# Mutating a minibinder against a Holliday junction resolvase

The target is a Holliday junction resolvase from Hyphomicrobiales.

Target sequence: MNKPRVRRARRVVDPADIAKGAQAEQAFRTWLDSAVLPHLYVEQSPLTVPVPLRGQIKRPDYLVGIPGVGLIAFDVKAKTVYPEGLIFDVAEVQKLRTFARLFHLTVYFACLDPEGGPQGYWVRLDRLDDVPAVRRGGCLTLTLPLDAAMPVLLTEPFYLAFVRSVAL

Starting binder: SERARKAKIKAEVLNALDVLVRLMGRSENDAEYNKQVGKIVEHNVKELVAYARANGLKVDYSLDIEVDDETADMTIDLKVRIN

Here is the predicted structure of the unmutated complex.
């Protein structure tokens, strides 16, 4: 079903939304630092992407080195929890899948509280493979029920969240 | 209940400690690398113990990590009791 919306892309980018994204990324970095885990912040400027790949790939924010395991990747989102769950933009998800396939990495969304609270959710990218797309306001979206996401608390050890995520 | 909450935390911490030692405790042929990994192991053991204690559990543990400079072998001996 098509539910067209007035395009909101013409609005000025809200500085508060930029700040919430930066705060979420900083909170995640602080959490990694508390676990003494090596990590790399990935450059996000589209100008550092080879021209043929621009618009086709999205890079996660962090690559995290876990001794004995290797690299895992995190894309950090300041993300509101709606009654139906966590909502993802299909275009963004597809570009991140391209990254995951090209680099052969496991990728997570780390969905953190836009208001800076300690409650977040991890979503492994491949958990979205079977979620049907639904159009919302001119964009295709994926809605993941909250009980399919892994709750995390930034006040708990990072390694505890990691162990839960591999569900072994 | 409070008892059920603590039992869940105990189980999760014990599992995380076991996984941590098994994954990170694998020796490489590089003594300096193994020493740096040993520091990461020690830090995360302490963080998991502190988490259990912050949630009202009594934790008694010992952790010995040794790296042989000549063979590069790393050994991790972790003993834990949680009430």
């Amino acid at each position: 079903m098509n539910k067209p919306r007035v395009r909101r892309a013409r609005r000025v980018v809200d500085p508060a939304d930029i700040a919430k994204g930066a705060q979420a990324e900083q909170a995640f970095r602080t959490w990694l630092d508390s676990a003494v885990l090596p990590h790399l912040y990935v450059e996000q400027s589209p100008l550092t992407v080879p021209v043929p790949l621009r618009g086709q790939i999205k890079r996660p924010d962090y690559l995290v080195g876990i001794p004995g395991v290797g690299l895992i990747a995190f894309d950090v989102k300041a993300k509101t929890v709606y009654p139906e769950g966590l909502i993802f933009d299909v275009a963004e998800v597809q570009k991140l899948r391209t990254f995951a396939r090209l680099f052969h990495l496991t990728v997570y969304f780390a969905c953190l509280d836009p208001e800076g609270g300690p409650q977040g959710y991890w979503v492994r990218l491949d958990r979205l493979d079977d979620v049907p797309a639904v159009r919302r306001g001119g964009c295709l979206t994926l809605t993941l029920p909250l009980d399919a996401a892994m709750p995390v608390l930034l006040t708990e050890p990072f390694y505890l969240a990691f162990v839960r995520s591999v569900a072994l | 209940s409070e008892r059920a909450r603590k039992a869940k935390i105990k189980a999760e911490v014990l599992n995380a400690l076991d996984v941590l030692v098994r994954l990170m405790g694998r020796s490489e042929n590089d003594a300096e690398y193994n020493k740096q990994v040993g520091k990461i192991v020690e830090h995360n053991v302490k963080e998991l113990v502190a988490y259990a204690r912050a949630n009202g559990l009594k934790v008694d543990y010992s952790l010995d990590i040794e790296v042989d400079d000549e063979t590069a072998d790393m050994t991790i001996d972790l003993k834990v009791r949680i009430n």

All structures and binding effects here are computed, not measured.

## 1. L48Y

Does L48Y weaken the predicted interaction?

Result: Yes, greatly. Leu48, in the binder's second helix, rests against the target's Pro157 and Leu160. Tyrosine keeps both, adds Tyr159 and hydrogen-bonds to the backbone of Tyr159 and Leu160. The extra contacts do not explain the loss, though the large, polar-tipped ring may fit poorly here.

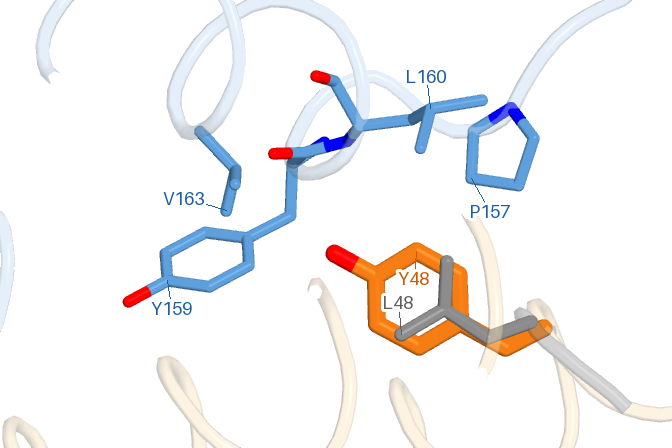
L48Y, with the old side chain in gray, the new one in orange, and target Pro157, Tyr159, Leu160 and Val163 in blue. Only one of the repeated predictions is pictured each time, with dashes for its possible hydrogen bonds; the text goes by what most predictions agree on, which may be fewer bonds.

## 2. M24L

Does M24L improve predicted binding?

Result: No, it is expected to bind worse. Leucine, in the first helix, touches target Pro67 and Tyr159 as methionine does. Elsewhere, binder Leu23 and Asn44 gain packing, while Ala16 loses target Val163 and Glu47 loses target Pro157. A branched side chain may shift how the helices sit.

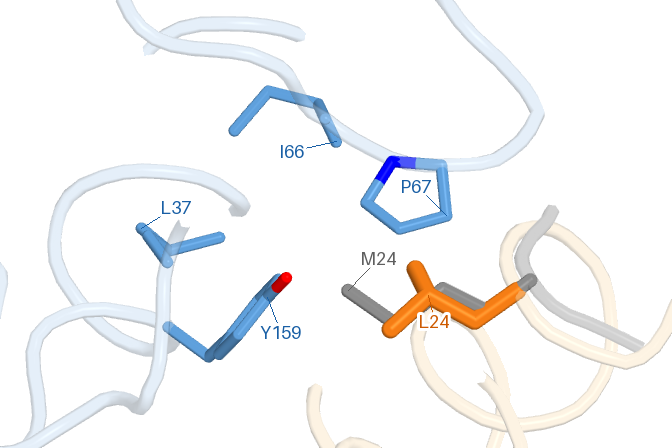
M24L beside target Leu37, Ile66, Pro67 and Tyr159.

## 3. N44T

If we make N44T, do we lose predicted affinity?

Result: No, we gain it. Asn44, in the second helix, hydrogen-bonds to the backbone of target Ala35. Threonine instead lies against target Tyr159, and its methyl group probably suits that aromatic ring. This variant becomes the running best.

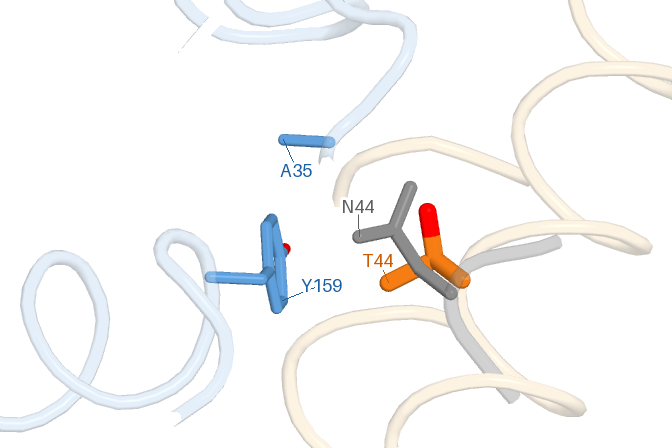
N44T beside target Ala35 and Tyr159.

## 4. E12Y

Does E12Y weaken the modelled interaction?

Result: Yes, it does. Glu12, in the first helix, forms a salt bridge with target Arg164. Tyrosine still touches the arginine but carries no charge, so the lost pairing is the likely cost.

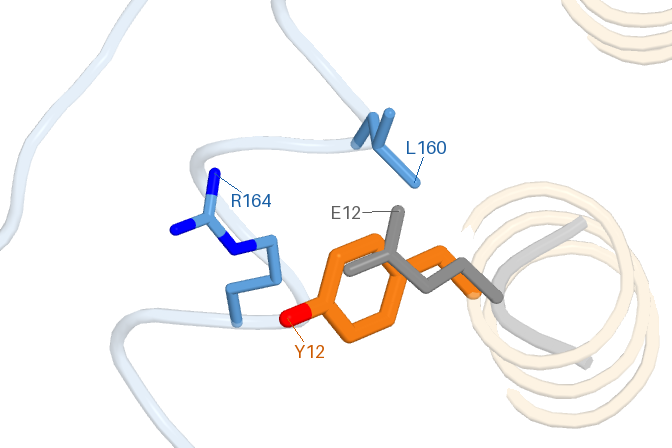
E12Y beside target Leu160 and Arg164.

## 5. E47Q

Is E47Q predicted to make the binder bind better?

Result: No, binding stays about the same. Glutamine keeps this second-helix position's contact with target Pro157 and adds a hydrogen bond to the backbone of Ser34. Neither that bond nor the charge seems to matter much, and the running best keeps Glu47.

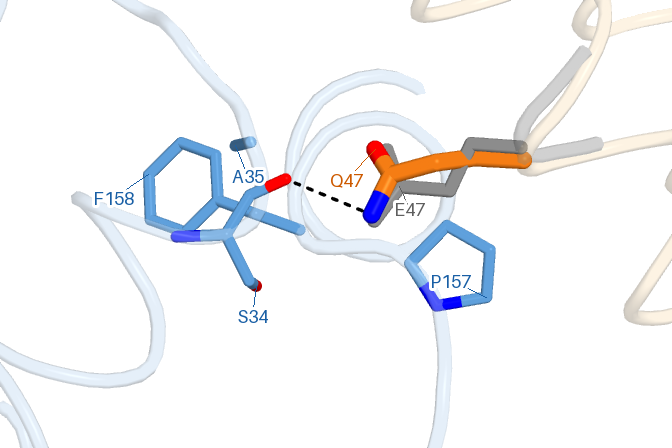
E47Q beside target Ser34, Ala35, Pro157 and Phe158.

## 6. L20A

If we make L20A, does computed affinity fall?

Result: No, it is roughly kept. Alanine still reaches target Tyr159 from the first helix, and binder Val19 now touches that ring too, perhaps making up for the lost bulk. With no clear gain, Leu20 stays.

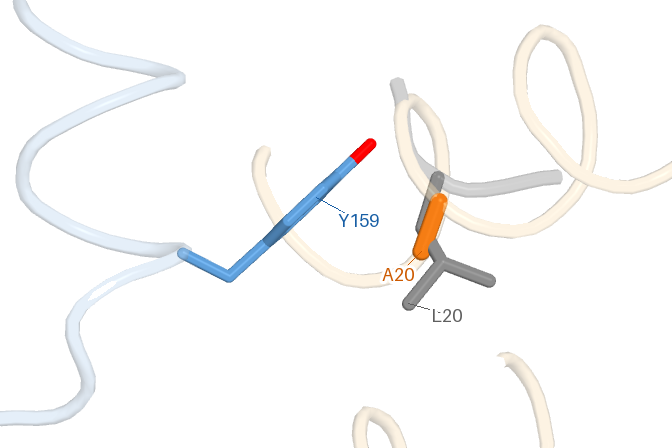
L20A beside target Tyr159.

## 7. E47D

Does E47D weaken the predicted interaction?

Result: No, it is essentially unaffected. The shorter aspartate meets target Pro157 just as glutamate does, so this position seems to tolerate small changes in length as well as charge. Glu47 remains.

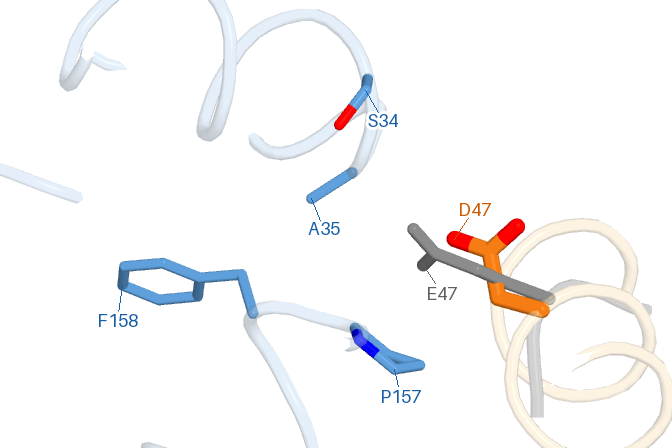
E47D beside target Ser34, Ala35, Pro157 and Phe158.

## 8. L20V/H43N

Does L20V/H43N improve modelled binding?

Result: No, it worsens it. Val20 keeps leucine's contact with target Tyr159, which binder Val19 also picks up. In the second helix, His43 hydrogen-bonds to the backbone of target Ser34 and leans on Ala35 and Val36. Asparagine bonds to the Ala35 backbone instead and packs only against Val36. Losing the histidine ring could be the cost, but valine, a poorer helix former than leucine or alanine, could also be responsible.

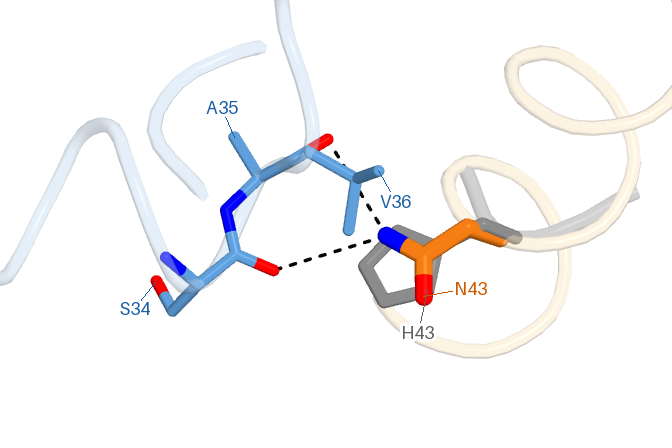
H43N beside target Ser34, Ala35 and Val36.

## 9. M24F/L48K

If we make M24F/L48K, do we lose predicted affinity?

Result: Yes, it falls sharply. The variant cannot be placed reliably on the target, so its contacts are unknown. Phenylalanine may crowd methionine's spot against target Pro67 and Tyr159, and lysine may bring charge into leucine's nonpolar site at Pro157 and Leu160. Either or both could be the cause.

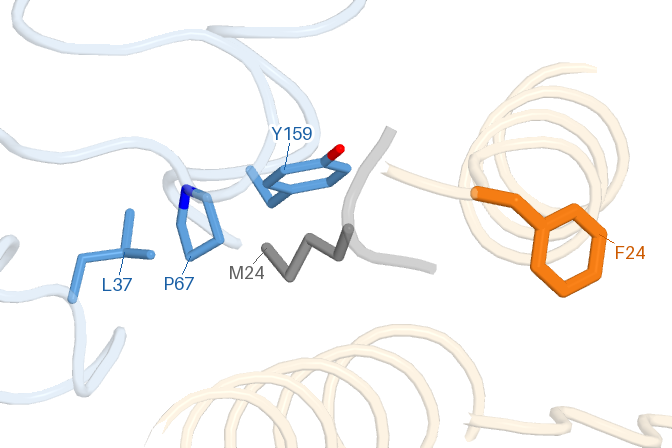
M24F, with the variant laid onto the earlier design's pose, beside target Leu37, Pro67 and Tyr159.

## 10. L23K

Does L23K weaken the computed interaction?

Result: No, it tightens. Both leucine and lysine touch target Val69 from the first helix, so the contacts do not account for the gain. Lysine's hydrocarbon stem may preserve the packing while its charged tip faces water. This variant is now the running best.

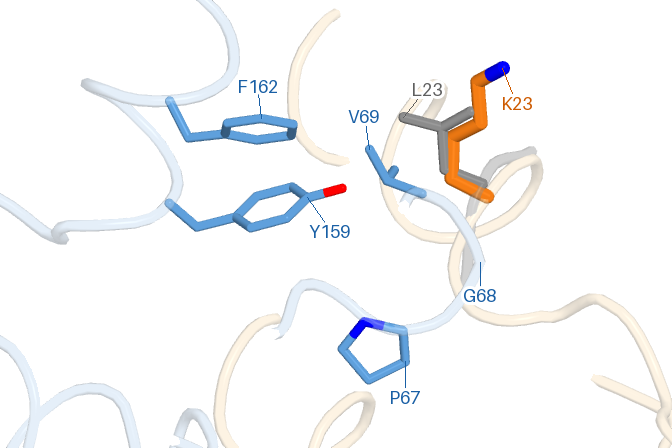
L23K beside target Pro67, Gly68, Val69, Tyr159 and Phe162.

## 11. N15H/Q36R

Is N15H/Q36R expected to make the binder bind better?

Result: Yes, predicted binding goes up. Position 15, in the first helix, only grazes target Val163 with either residue. Position 36, in the second, makes no lasting contact with the target before or after. The contacts offer no explanation, and neither mutation can be credited alone. Both join the running best.

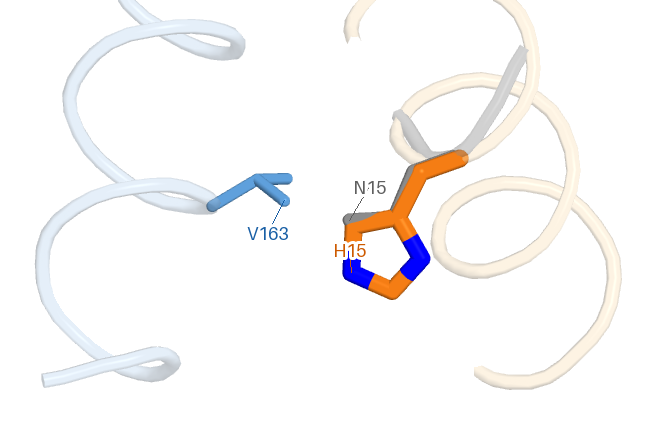
N15H beside target Val163.

## 12. M24I

If we make M24I, do we lose modelled affinity?

Result: Yes, it falls. Isoleucine keeps target Pro67 and Tyr159 and adds Ile66. Target Tyr159 also gains hydrogen bonds to the backbone of binder Ala16 and Leu20, and a contact with Leu48. However, binder Lys23 loses target Val69, and Leu48 loses Pro157. As with leucine, the interface rearranges, suggesting that flexible, unbranched methionine fits best.

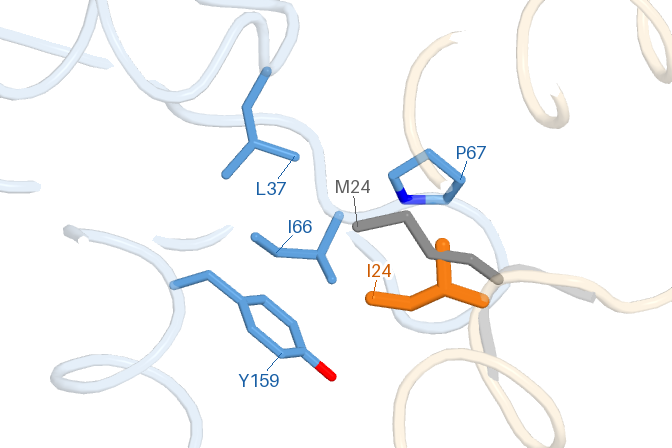
M24I beside target Leu37, Ile66, Pro67 and Tyr159.

## 13. A16F

Does A16F weaken the predicted interaction?

Result: Yes, severely. Ala16, in the first helix, sits against target Val163. With phenylalanine, no dependable binding arrangement emerges. The helix probably passes too close to the target here to admit a ring.

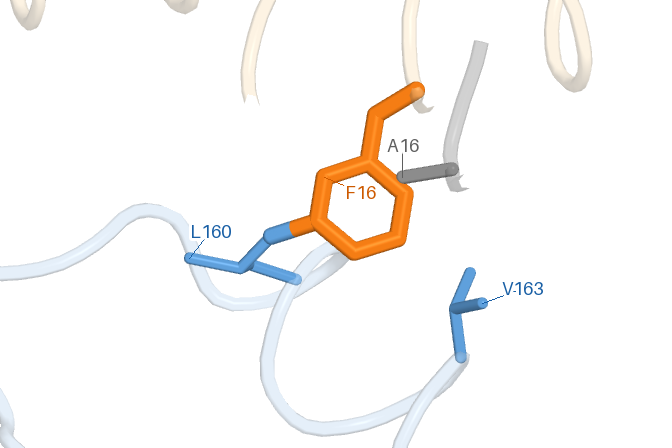
A16F beside target Leu160 and Val163.

## 14. T44Q

Does T44Q improve computed binding?

Result: No, it gets worse. Glutamine gives up threonine's contact with target Tyr159 and hydrogen-bonds to the Ala35 backbone, as the original asparagine does. Binder Ile40 also loses target Val36. Both amides trail threonine, suggesting that compact packing is worth more here than this hydrogen bond.

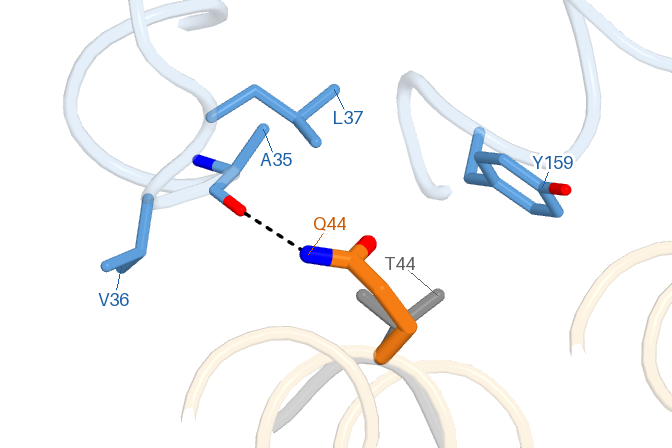
T44Q beside target Ala35, Val36, Leu37 and Tyr159.

## 15. R26K

If we make R26K, does predicted affinity drop?

Result: No, it holds about level. Arginine and lysine both merely brush target Gly68 from a binder loop, and the charge is unchanged, so little difference is unsurprising. Arg26 stays.

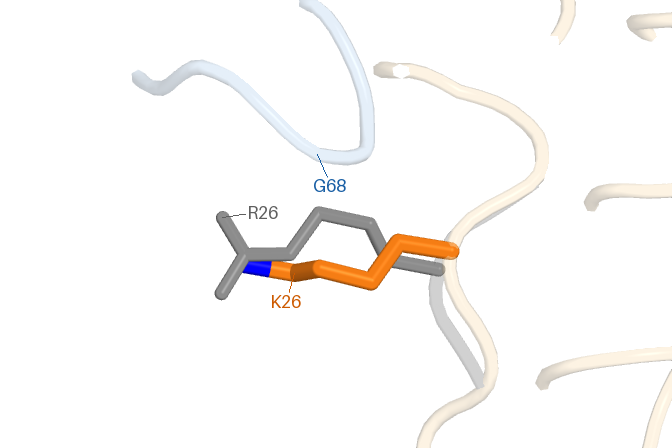
R26K beside target Gly68.

## What this target wants

The best design overall is variant 11, carrying N15H/L23K/Q36R/N44T. It is predicted to bind far better than the starting binder, and its interface is modelled with confidence.

Final binder: SERARKAKIKAEVLHALDVLVRKMGRSENDAEYNKRVGKIVEHTVKELVAYARANGLKVDYSLDIEVDDETADMTIDLKVRIN

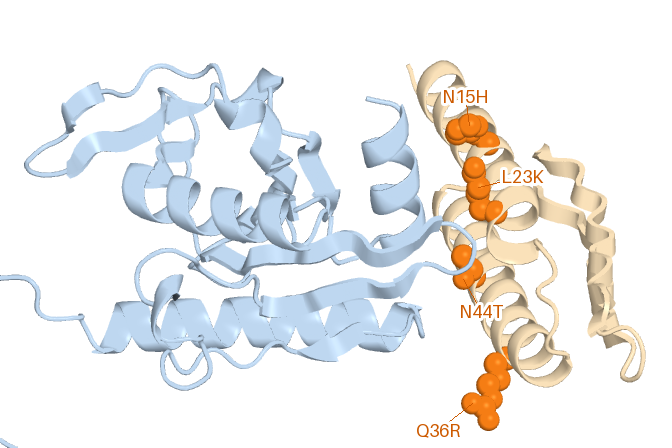
The final complex, with the target in pale blue, the binder in pale orange, and side chains that differ from the start as orange spheres.

The predictions favor two helices fitted closely to a largely nonpolar patch around target Pro67, Pro157, Tyr159, Leu160 and Val163. On the binder's first helix, they favor acidic Glu12 opposite Arg164, small Ala16 against Val163, Lys23 over Val69, and flexible Met24 against Pro67 and Tyr159. On the second, they favor compact Thr44 against Tyr159 and aliphatic Leu48 against Pro157 and Leu160.

Binder His43, beside target residues 34 to 36, is reasonable to keep, though it is never changed alone. His15 and Arg36 are supported only as a pair. Binder Val19, Val37, Ile40 and Tyr51 also line the interface but are untested. Positions 20, 26 and 47 tolerate the single substitutions tried.

The predictions disfavor aromatic rings at binder positions 12, 16 and 48, branched side chains at 24, and amides at 44. Extra contacts or hydrogen bonds alone are a poor guide to better predicted binding.